Substitutions in a nanobody against a bacterial HepT-like domain-containing protein

The target is a bacterial HepT-like domain-containing protein: MSKDELIEDIKIEIENLERLKEEMKVLLEKIGVQPGFVEIRAAASILHDFYSGVEKIFERIAINIDKNLPKGENCHIELLSQMAKPFPKIREPVISENLFQNLKEYLKFRHLFRHLYGFELKWDRFKELCIKLEDIFISLKSEIERFLKEKNCL

The starting nanobody, numbered sequentially rather than by an antibody scheme, is: EVQLLESGGGEVQPGGSLRLSCAASGFTFSDHQMSWYRQAPGKQREWVSVIDEEGDISYAESVKGRFTISRDNAKNTLYLQMSSLRAEDTAVYYCARYPRKPTPDFFESWGQGTLVTVKP

Here is the predicted structure of the unmutated complex.
Amino acid sequence: MSKDELIEDIKIEIENLERLKEEMKVLLEKIGVQPGFVEIRAAASILHDFYSGVEKIFERIAINIDKNLPKGENCHIELLSQMAKPFPKIREPVISENLFQNLKEYLKFRHLFRHLYGFELKWDRFKELCIKLEDIFISLKSEIERFLKEKNCL
Amino acid sequence: EVQLLESGGGEVQPGGSLRLSCAASGFTFSDHQMSWYRQAPGKQREWVSVIDEEGDISYAESVKGRFTISRDNAKNTLYLQMSSLRAEDTAVYYCARYPRKPTPDFFESWGQGTLVTVKP
């Protein structure tokens, strides 16, 4: 994959993440004192899709720049950790330590969401992730764009 | 228990030099990639430099040509030689260990840090 194709693919995923962030913003504005069952499931689905899109970006970097995509039972946390680590002679960290710690919480939620019935979801346990999503997206976009500029000599 | 102890920080004039050390214990030092990070007041912690198990090195652009990372595996010690210091280098400097294999519960181990102050 050419550098230009990689950059364009990542930009498209960032646009998808921006859409998800906007959907969460609209949803949070509709929630009054407590969300109903439908809003809880919608919020959880948005969080799940958001992390899945983040992972698509990281997978493209791992494949096309690192030439190493983690495999096995811990591949998701390994991929996230890989993005926060420098690789001598290859690249600087893609994401900061702070963003890594924040995204780890979203990964934990995605694992939980995939293994629960919707009625087991507890708003108080994940609402902070929903509230923080916009700030997380802004940080992610900024750090990925900085990384792409520096790696591509842009 | 993994322990990382940074030392060598202090006050210095612009253009000056300092050598930071990180004494490591509780793990096989030679098997791990090691880094320096720093955190200036009011800012997030940022990566400075890395040296891997085979001695391959990289630097952040802001320190290239001014900082030199090295390791002494016989002494279980990581070093950062800093020269041509500037006011923006003022920060608490942290030694960090990367695991040999990623684990779900761990990204890095950190020391307590050593303060470097470059006077304006």

All structures and binding effects described here are predicted by computation, and none is measured in a laboratory.

With the starting design as the parent, what does Pro102 to Arg in the binder's CDR3 loop do? Computed binding goes down. The proline rests against target Glu78, whereas the arginine variant has no reliably predicted placement. A positive charge might seem suited to a glutamate neighbor, but the proline's compact, rigid ring may matter more.

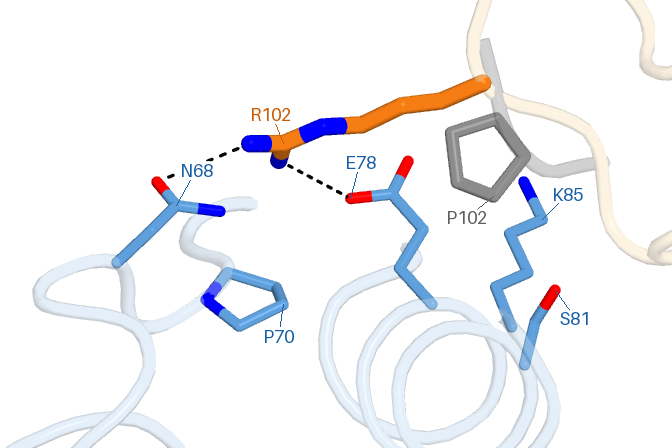
Binder Pro102 (gray) to Arg (orange), with target residues in blue, including Glu78, Ser81 and Lys85. Here and below, any dashes link polar atoms that lie close in one sampled model; the text goes by what most predictions agree on, which may be fewer bonds.

How does the binder respond to Tyr98 to His, also in CDR3? Its computed binding falls. Tyrosine lies against target Lys85 and Pro86, and with histidine the complex becomes uncertain. The smaller, more polar ring probably makes a poorer cover for the proline and the lysine's hydrocarbon stem.

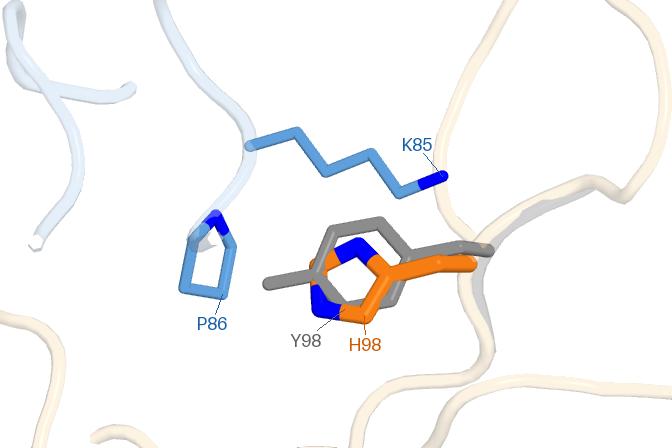
Binder Tyr98 to His, beside target Lys85 and Pro86.

What follows from Phe107 to Arg, which trades an aromatic ring in CDR3 for a charge? Computed binding stays about the same, and the parent is kept. Neither side chain touches the target consistently, which may be why this parent tolerates so large a change in chemistry.

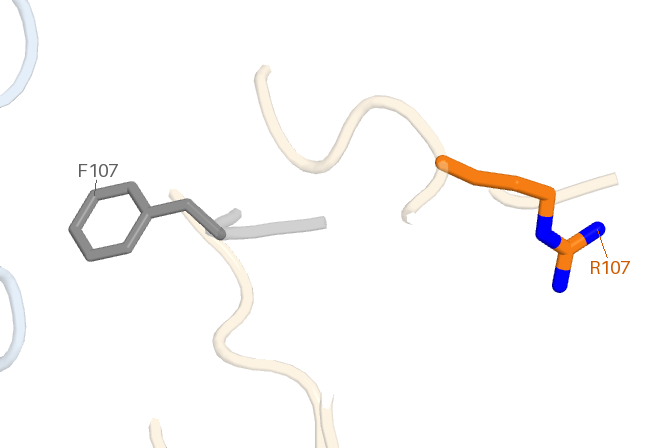
Binder Phe107 to Arg, with the parent laid onto the variant's pose and no target residue near enough to draw.

What is the effect of Ile57 to Phe in CDR2? There is little change in computed binding, so the substitution is left behind. Isoleucine only grazes target Pro88 and Lys89, and phenylalanine finds no lasting contact. Binder Gln33 gains packing against target Pro88, without evident benefit.

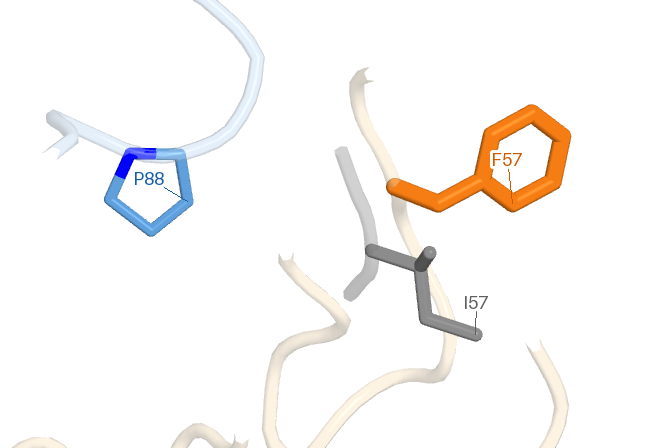
Binder Ile57 to Phe, near target Pro88.

How does a variant with Ser35 to Lys in CDR1 fare? It loses computed binding. The small serine just reaches target Pro86, and the lysine variant cannot be placed with confidence. A long, charged side chain may lack both room and a compensating partner beside that nonpolar ring.

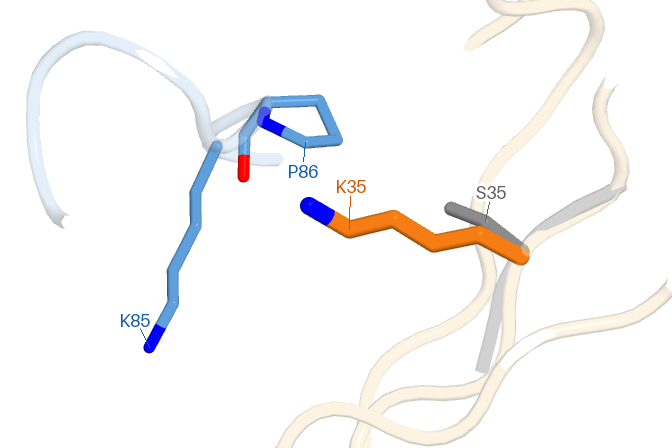
Binder Ser35 to Lys, laid onto the parent's pose, with target Lys85 and Pro86.

What happens when Val50 to Ile adds a carbon to a CDR2 side chain? Computed binding drops. Valine sits against target Pro86 and Pro88, while isoleucine yields no dependable model of the complex. Both are hydrophobic and branched, so the likely problem is size, in a spot that valine already fills.

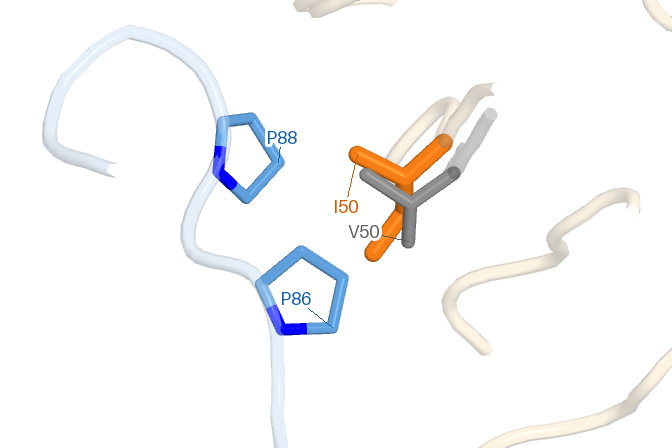
Binder Val50 to Ile, beside target Pro86 and Pro88.

Back in CDR1, what does Ser35 to Arg do? This substitution sends computed binding down. Serine's light touch on target Pro86 gives way to a complex of uncertain arrangement. Arginine and lysine together suggest that long, positive side chains do not suit this position, though they cannot separate length from charge.

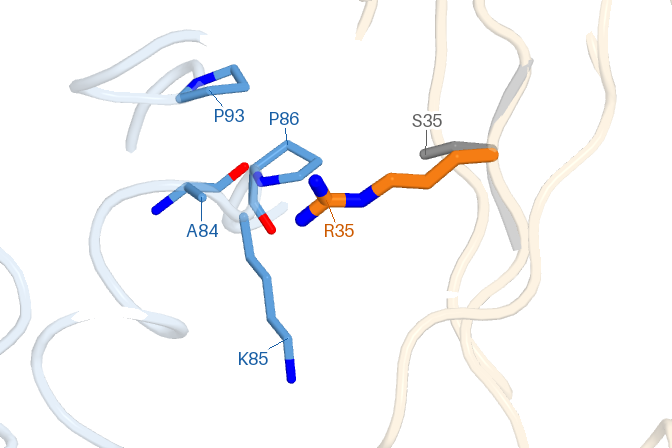
Binder Ser35 to Arg, laid onto the parent's pose, with target Ala84, Lys85, Pro86 and Pro93.

What comes of Gln33 to Phe in CDR1? Computed binding is lower than the parent's. Glutamine forms a hydrogen bond to the backbone of target Pro86, which a phenylalanine side chain cannot do. Losing that bond is a plausible cause, although the variant's own contacts cannot be predicted reliably.

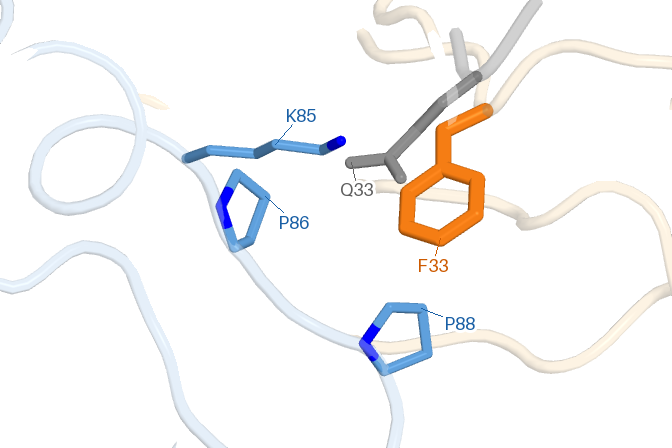
Binder Gln33 to Phe, with target Lys85, Pro86 and Pro88.

Which way does Ser58 to Trp in CDR2 move computed binding? It goes down. Serine hydrogen-bonds to the backbone of target Lys89, and the tryptophan variant settles into no convincing pose. So close to the target's main chain, there may be too little space for a bulky indole ring.

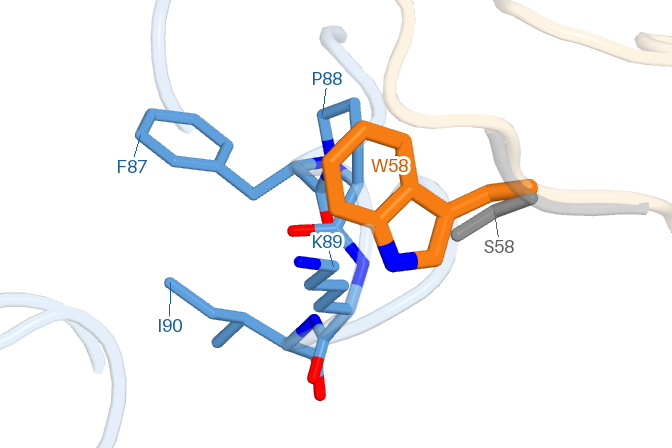
Binder Ser58 to Trp, laid onto the parent's pose, with target Phe87, Pro88, Lys89 and Ile90.

How does Tyr98 to Gln in CDR3 compare with the parent? Computed binding declines. Tyrosine offers a broad face to target Lys85 and Pro86, but with glutamine the binder's position is in doubt. Taken with the histidine variant, this suggests that the site prefers a large aromatic surface to a smaller polar group.

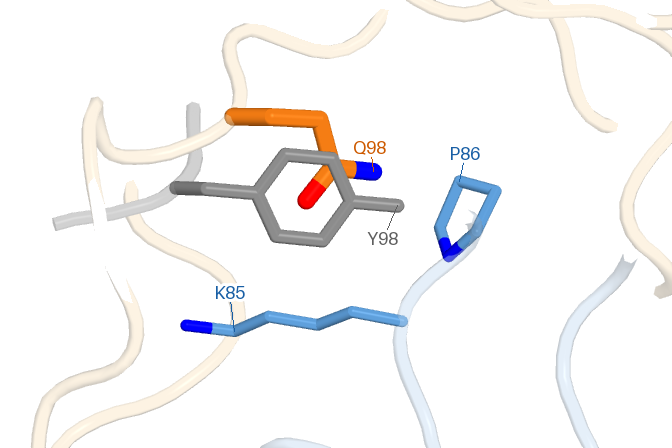
Binder Tyr98 to Gln, beside target Lys85 and Pro86.

What about Gln33 to Thr, a shorter polar residue in CDR1? The variant's computed binding goes down, and no trustworthy pose emerges. Threonine can form hydrogen bonds, but it may not reach the backbone of target Pro86 as glutamine does. Since phenylalanine also does worse, this position seems to need both length and a polar tip.

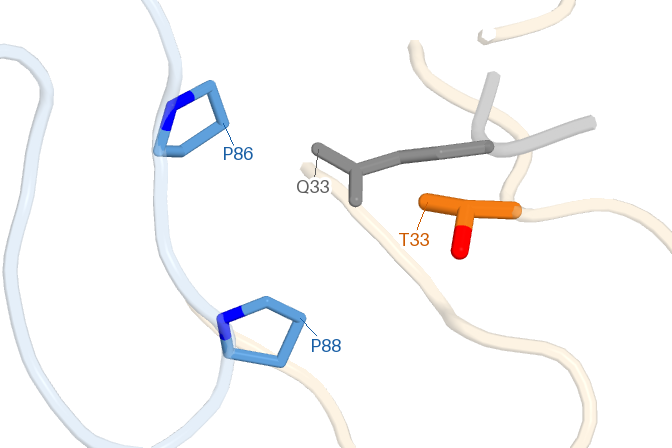
Binder Gln33 to Thr, with target Pro86 and Pro88.

What does Pro104 to Phe in CDR3 do? Computed binding goes up by a large margin, and this variant becomes the parent. Proline packs only against target Ile77. Phenylalanine keeps that contact and extends across target Lys104, Leu107 and Lys108, while its backbone forms a hydrogen bond to target Lys104.

Isoleucine, leucine and the lysine stems offer a nonpolar surface on the target's helices, which a broad ring probably covers better. Replacing proline also frees a backbone NH and may let the loop adjust. Elsewhere, binder Pro102 gains packing on target Ser81, and binder Gln44 loses its hydrogen bond to target Ser96.

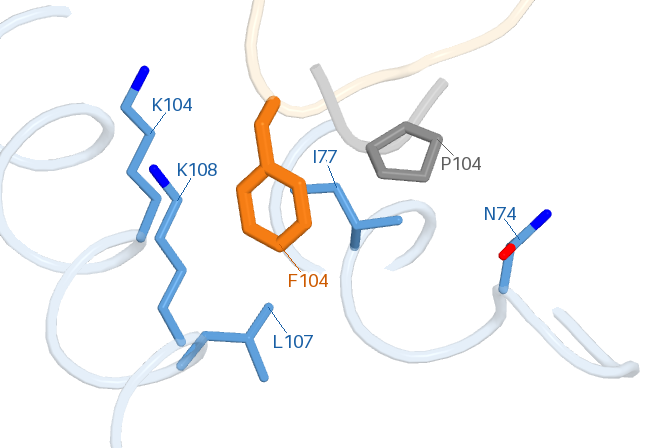
Binder Pro104 to Phe, with target Asn74, Ile77, Lys104, Leu107 and Lys108.

In this parent, what is the result of Phe106 to Trp in CDR3? Computed binding falls, so phenylalanine stays. It nestles against target Ser81, Lys85 and Phe100, whereas tryptophan holds no stable contact with the target. The larger ring system presumably does not fit the same space, so added bulk ends up covering less.

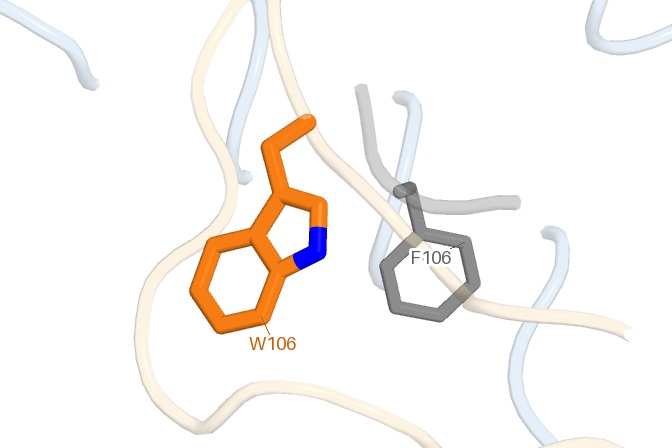
Binder Phe106 to Trp, with the parent laid onto the variant's pose and no target residue near enough to draw.

What happens when Ser58 to Gly removes a side chain from CDR2? Computed binding rises, and the substitution joins Phe104 in the parent. Serine's hydrogen bond to the backbone of target Lys89 disappears, and glycine merely brushes target Pro88, so the contacts alone do not explain the gain. Glycine may ease a close approach or allow a more comfortable backbone shape, which would also fit the loss with tryptophan here.

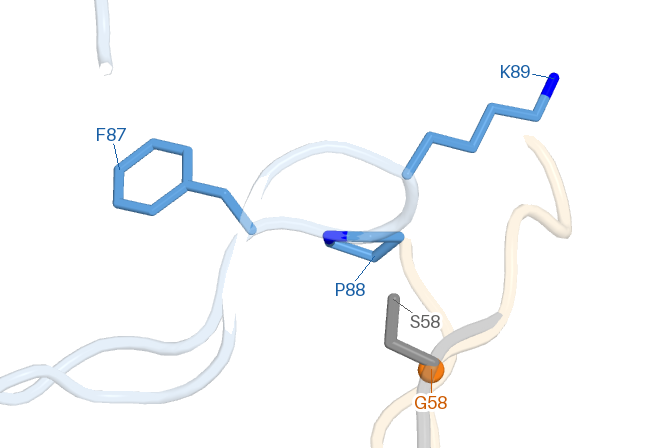
Binder Ser58 to Gly, near target Phe87, Pro88 and Lys89.

How does the binder fare with Glu108 to Ile in CDR3? Its computed binding goes up, making this variant the new parent. Glutamate has no persistent target contact, and isoleucine only skims target Glu97. Binder Phe107 shifts its packing from target Glu97 to Ser81, while binder Arg45 loses a salt bridge with that same glutamate. Removing a negative charge near target Glu97 may help, as may the rearrangement, but the contacts do not settle the cause.

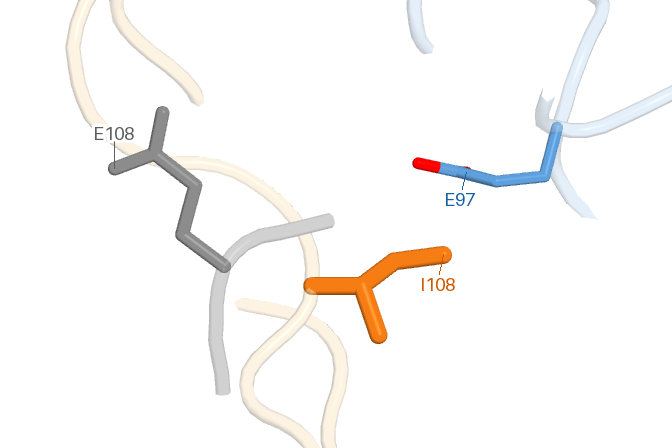
Binder Glu108 to Ile, with the parent laid onto the variant's pose, near target Glu97.

What does Phe104 to Leu in CDR3 change? Computed binding holds roughly level, and the parent keeps phenylalanine. Leucine retains the packing on target Ile77 and Leu107 and the backbone hydrogen bond to target Lys104, but gives up packing on target Lys104 and Lys108. The shared features therefore probably account for most of the advantage over proline, and an aromatic ring appears optional.

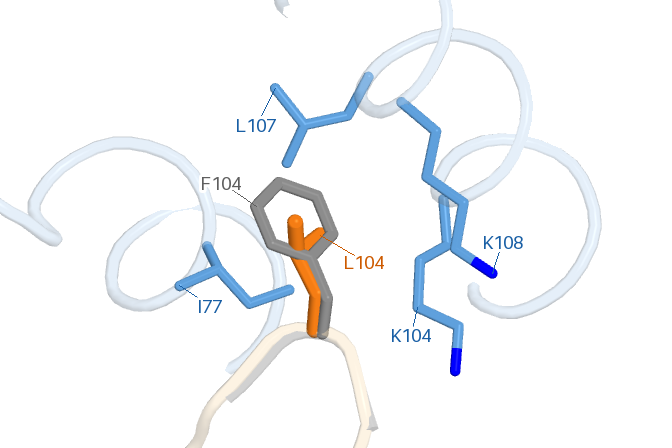
Binder Phe104 to Leu, with target Ile77, Lys104, Leu107 and Lys108.

What is the effect of lengthening a CDR2 acid, with Asp56 to Glu? Computed binding is essentially unchanged, and aspartate remains. Both residues lie against target Pro88 and Lys89 and form a salt bridge with the lysine. That flexible partner can probably meet a carboxylate at either length.

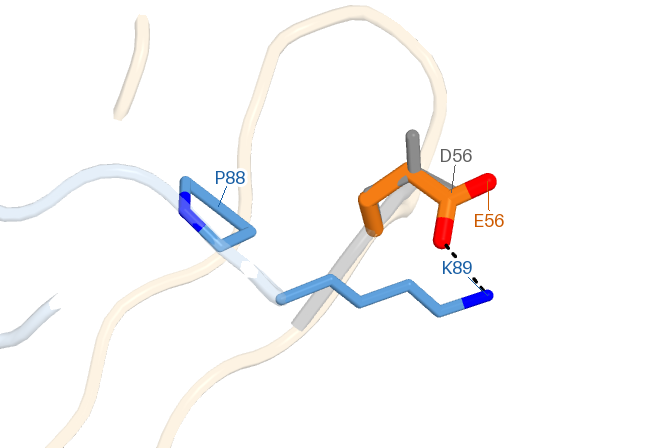
Binder Asp56 to Glu, beside target Pro88 and Lys89.

With glycine now next door in CDR2, what does Ile57 to Phe do? It leaves computed binding about where it is and is not carried forward. Either residue makes only glancing contact with target Pro88 and Lys89, and binder Gln33 loses its packing on target Lys85. Similar results in both parents suggest that this side chain is peripheral to the interface.

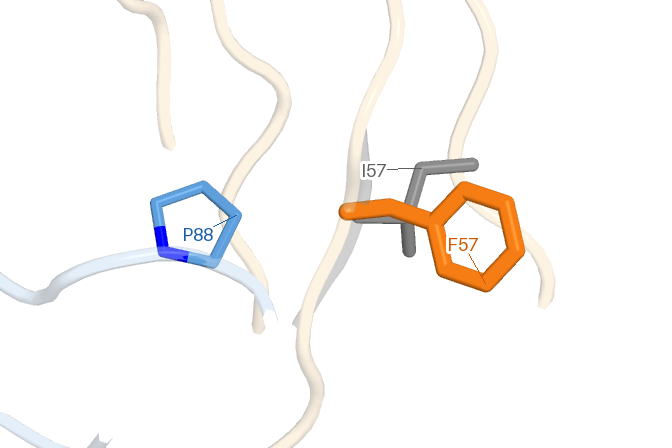
Binder Ile57 to Phe, with target Pro88.

The best design overall carries Ser58 to Gly, Pro104 to Phe and Glu108 to Ile, with a confidently predicted interface and computed binding far above that of the start: EVQLLESGGGEVQPGGSLRLSCAASGFTFSDHQMSWYRQAPGKQREWVSVIDEEGDIGYAESVKGRFTISRDNAKNTLYLQMSSLRAEDTAVYYCARYPRKPTFDFFISWGQGTLVTVKP

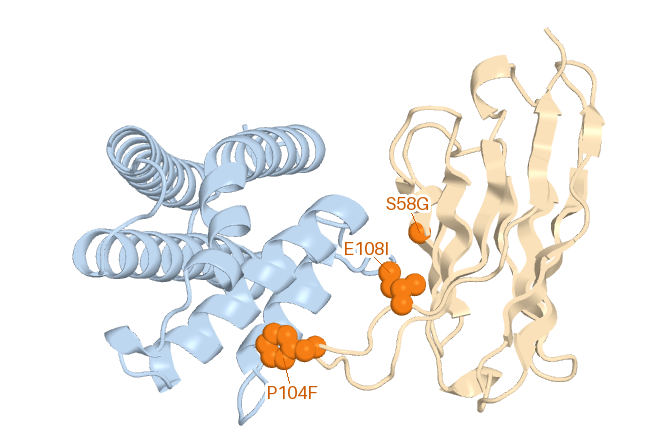
The whole final complex, with the target pale blue, the binder pale orange and the substitutions at binder positions 58, 104 and 108 as orange spheres.

What does this target want from a binder? At the target loop around Pro86 and Pro88, the predictions favor a close fit from binder Trp47, Val50, Asp52 and Tyr98, with Trp47 also covering target Glu92 and Pro93. They favor a glutamine at binder position 33 to reach the loop's backbone, an acid of either length at 56 to pair with target Lys89, and small residues at 35 and 58.

On the target's helices, the largest predicted gain comes from a sizable hydrophobic residue at binder position 104, where Phe or Leu covers target Ile77 and Leu107. Proline is favored over arginine at 102, and isoleucine over glutamate at 108. In the final model, binder Lys101 pairs with target Glu78, and binder Phe107, though dispensable in the starting design, lies on target Ser81, Ala84 and Phe100. The binder's framework contributes too, with Gln44 again bonded to target Ser96 and Trp110 against target Glu97.

The predictions disfavor long, positive side chains at binder position 35, extra bulk at 50, 58 or 106, smaller polar replacements for Tyr98, and replacements for Gln33 that lack its reach or its polar tip.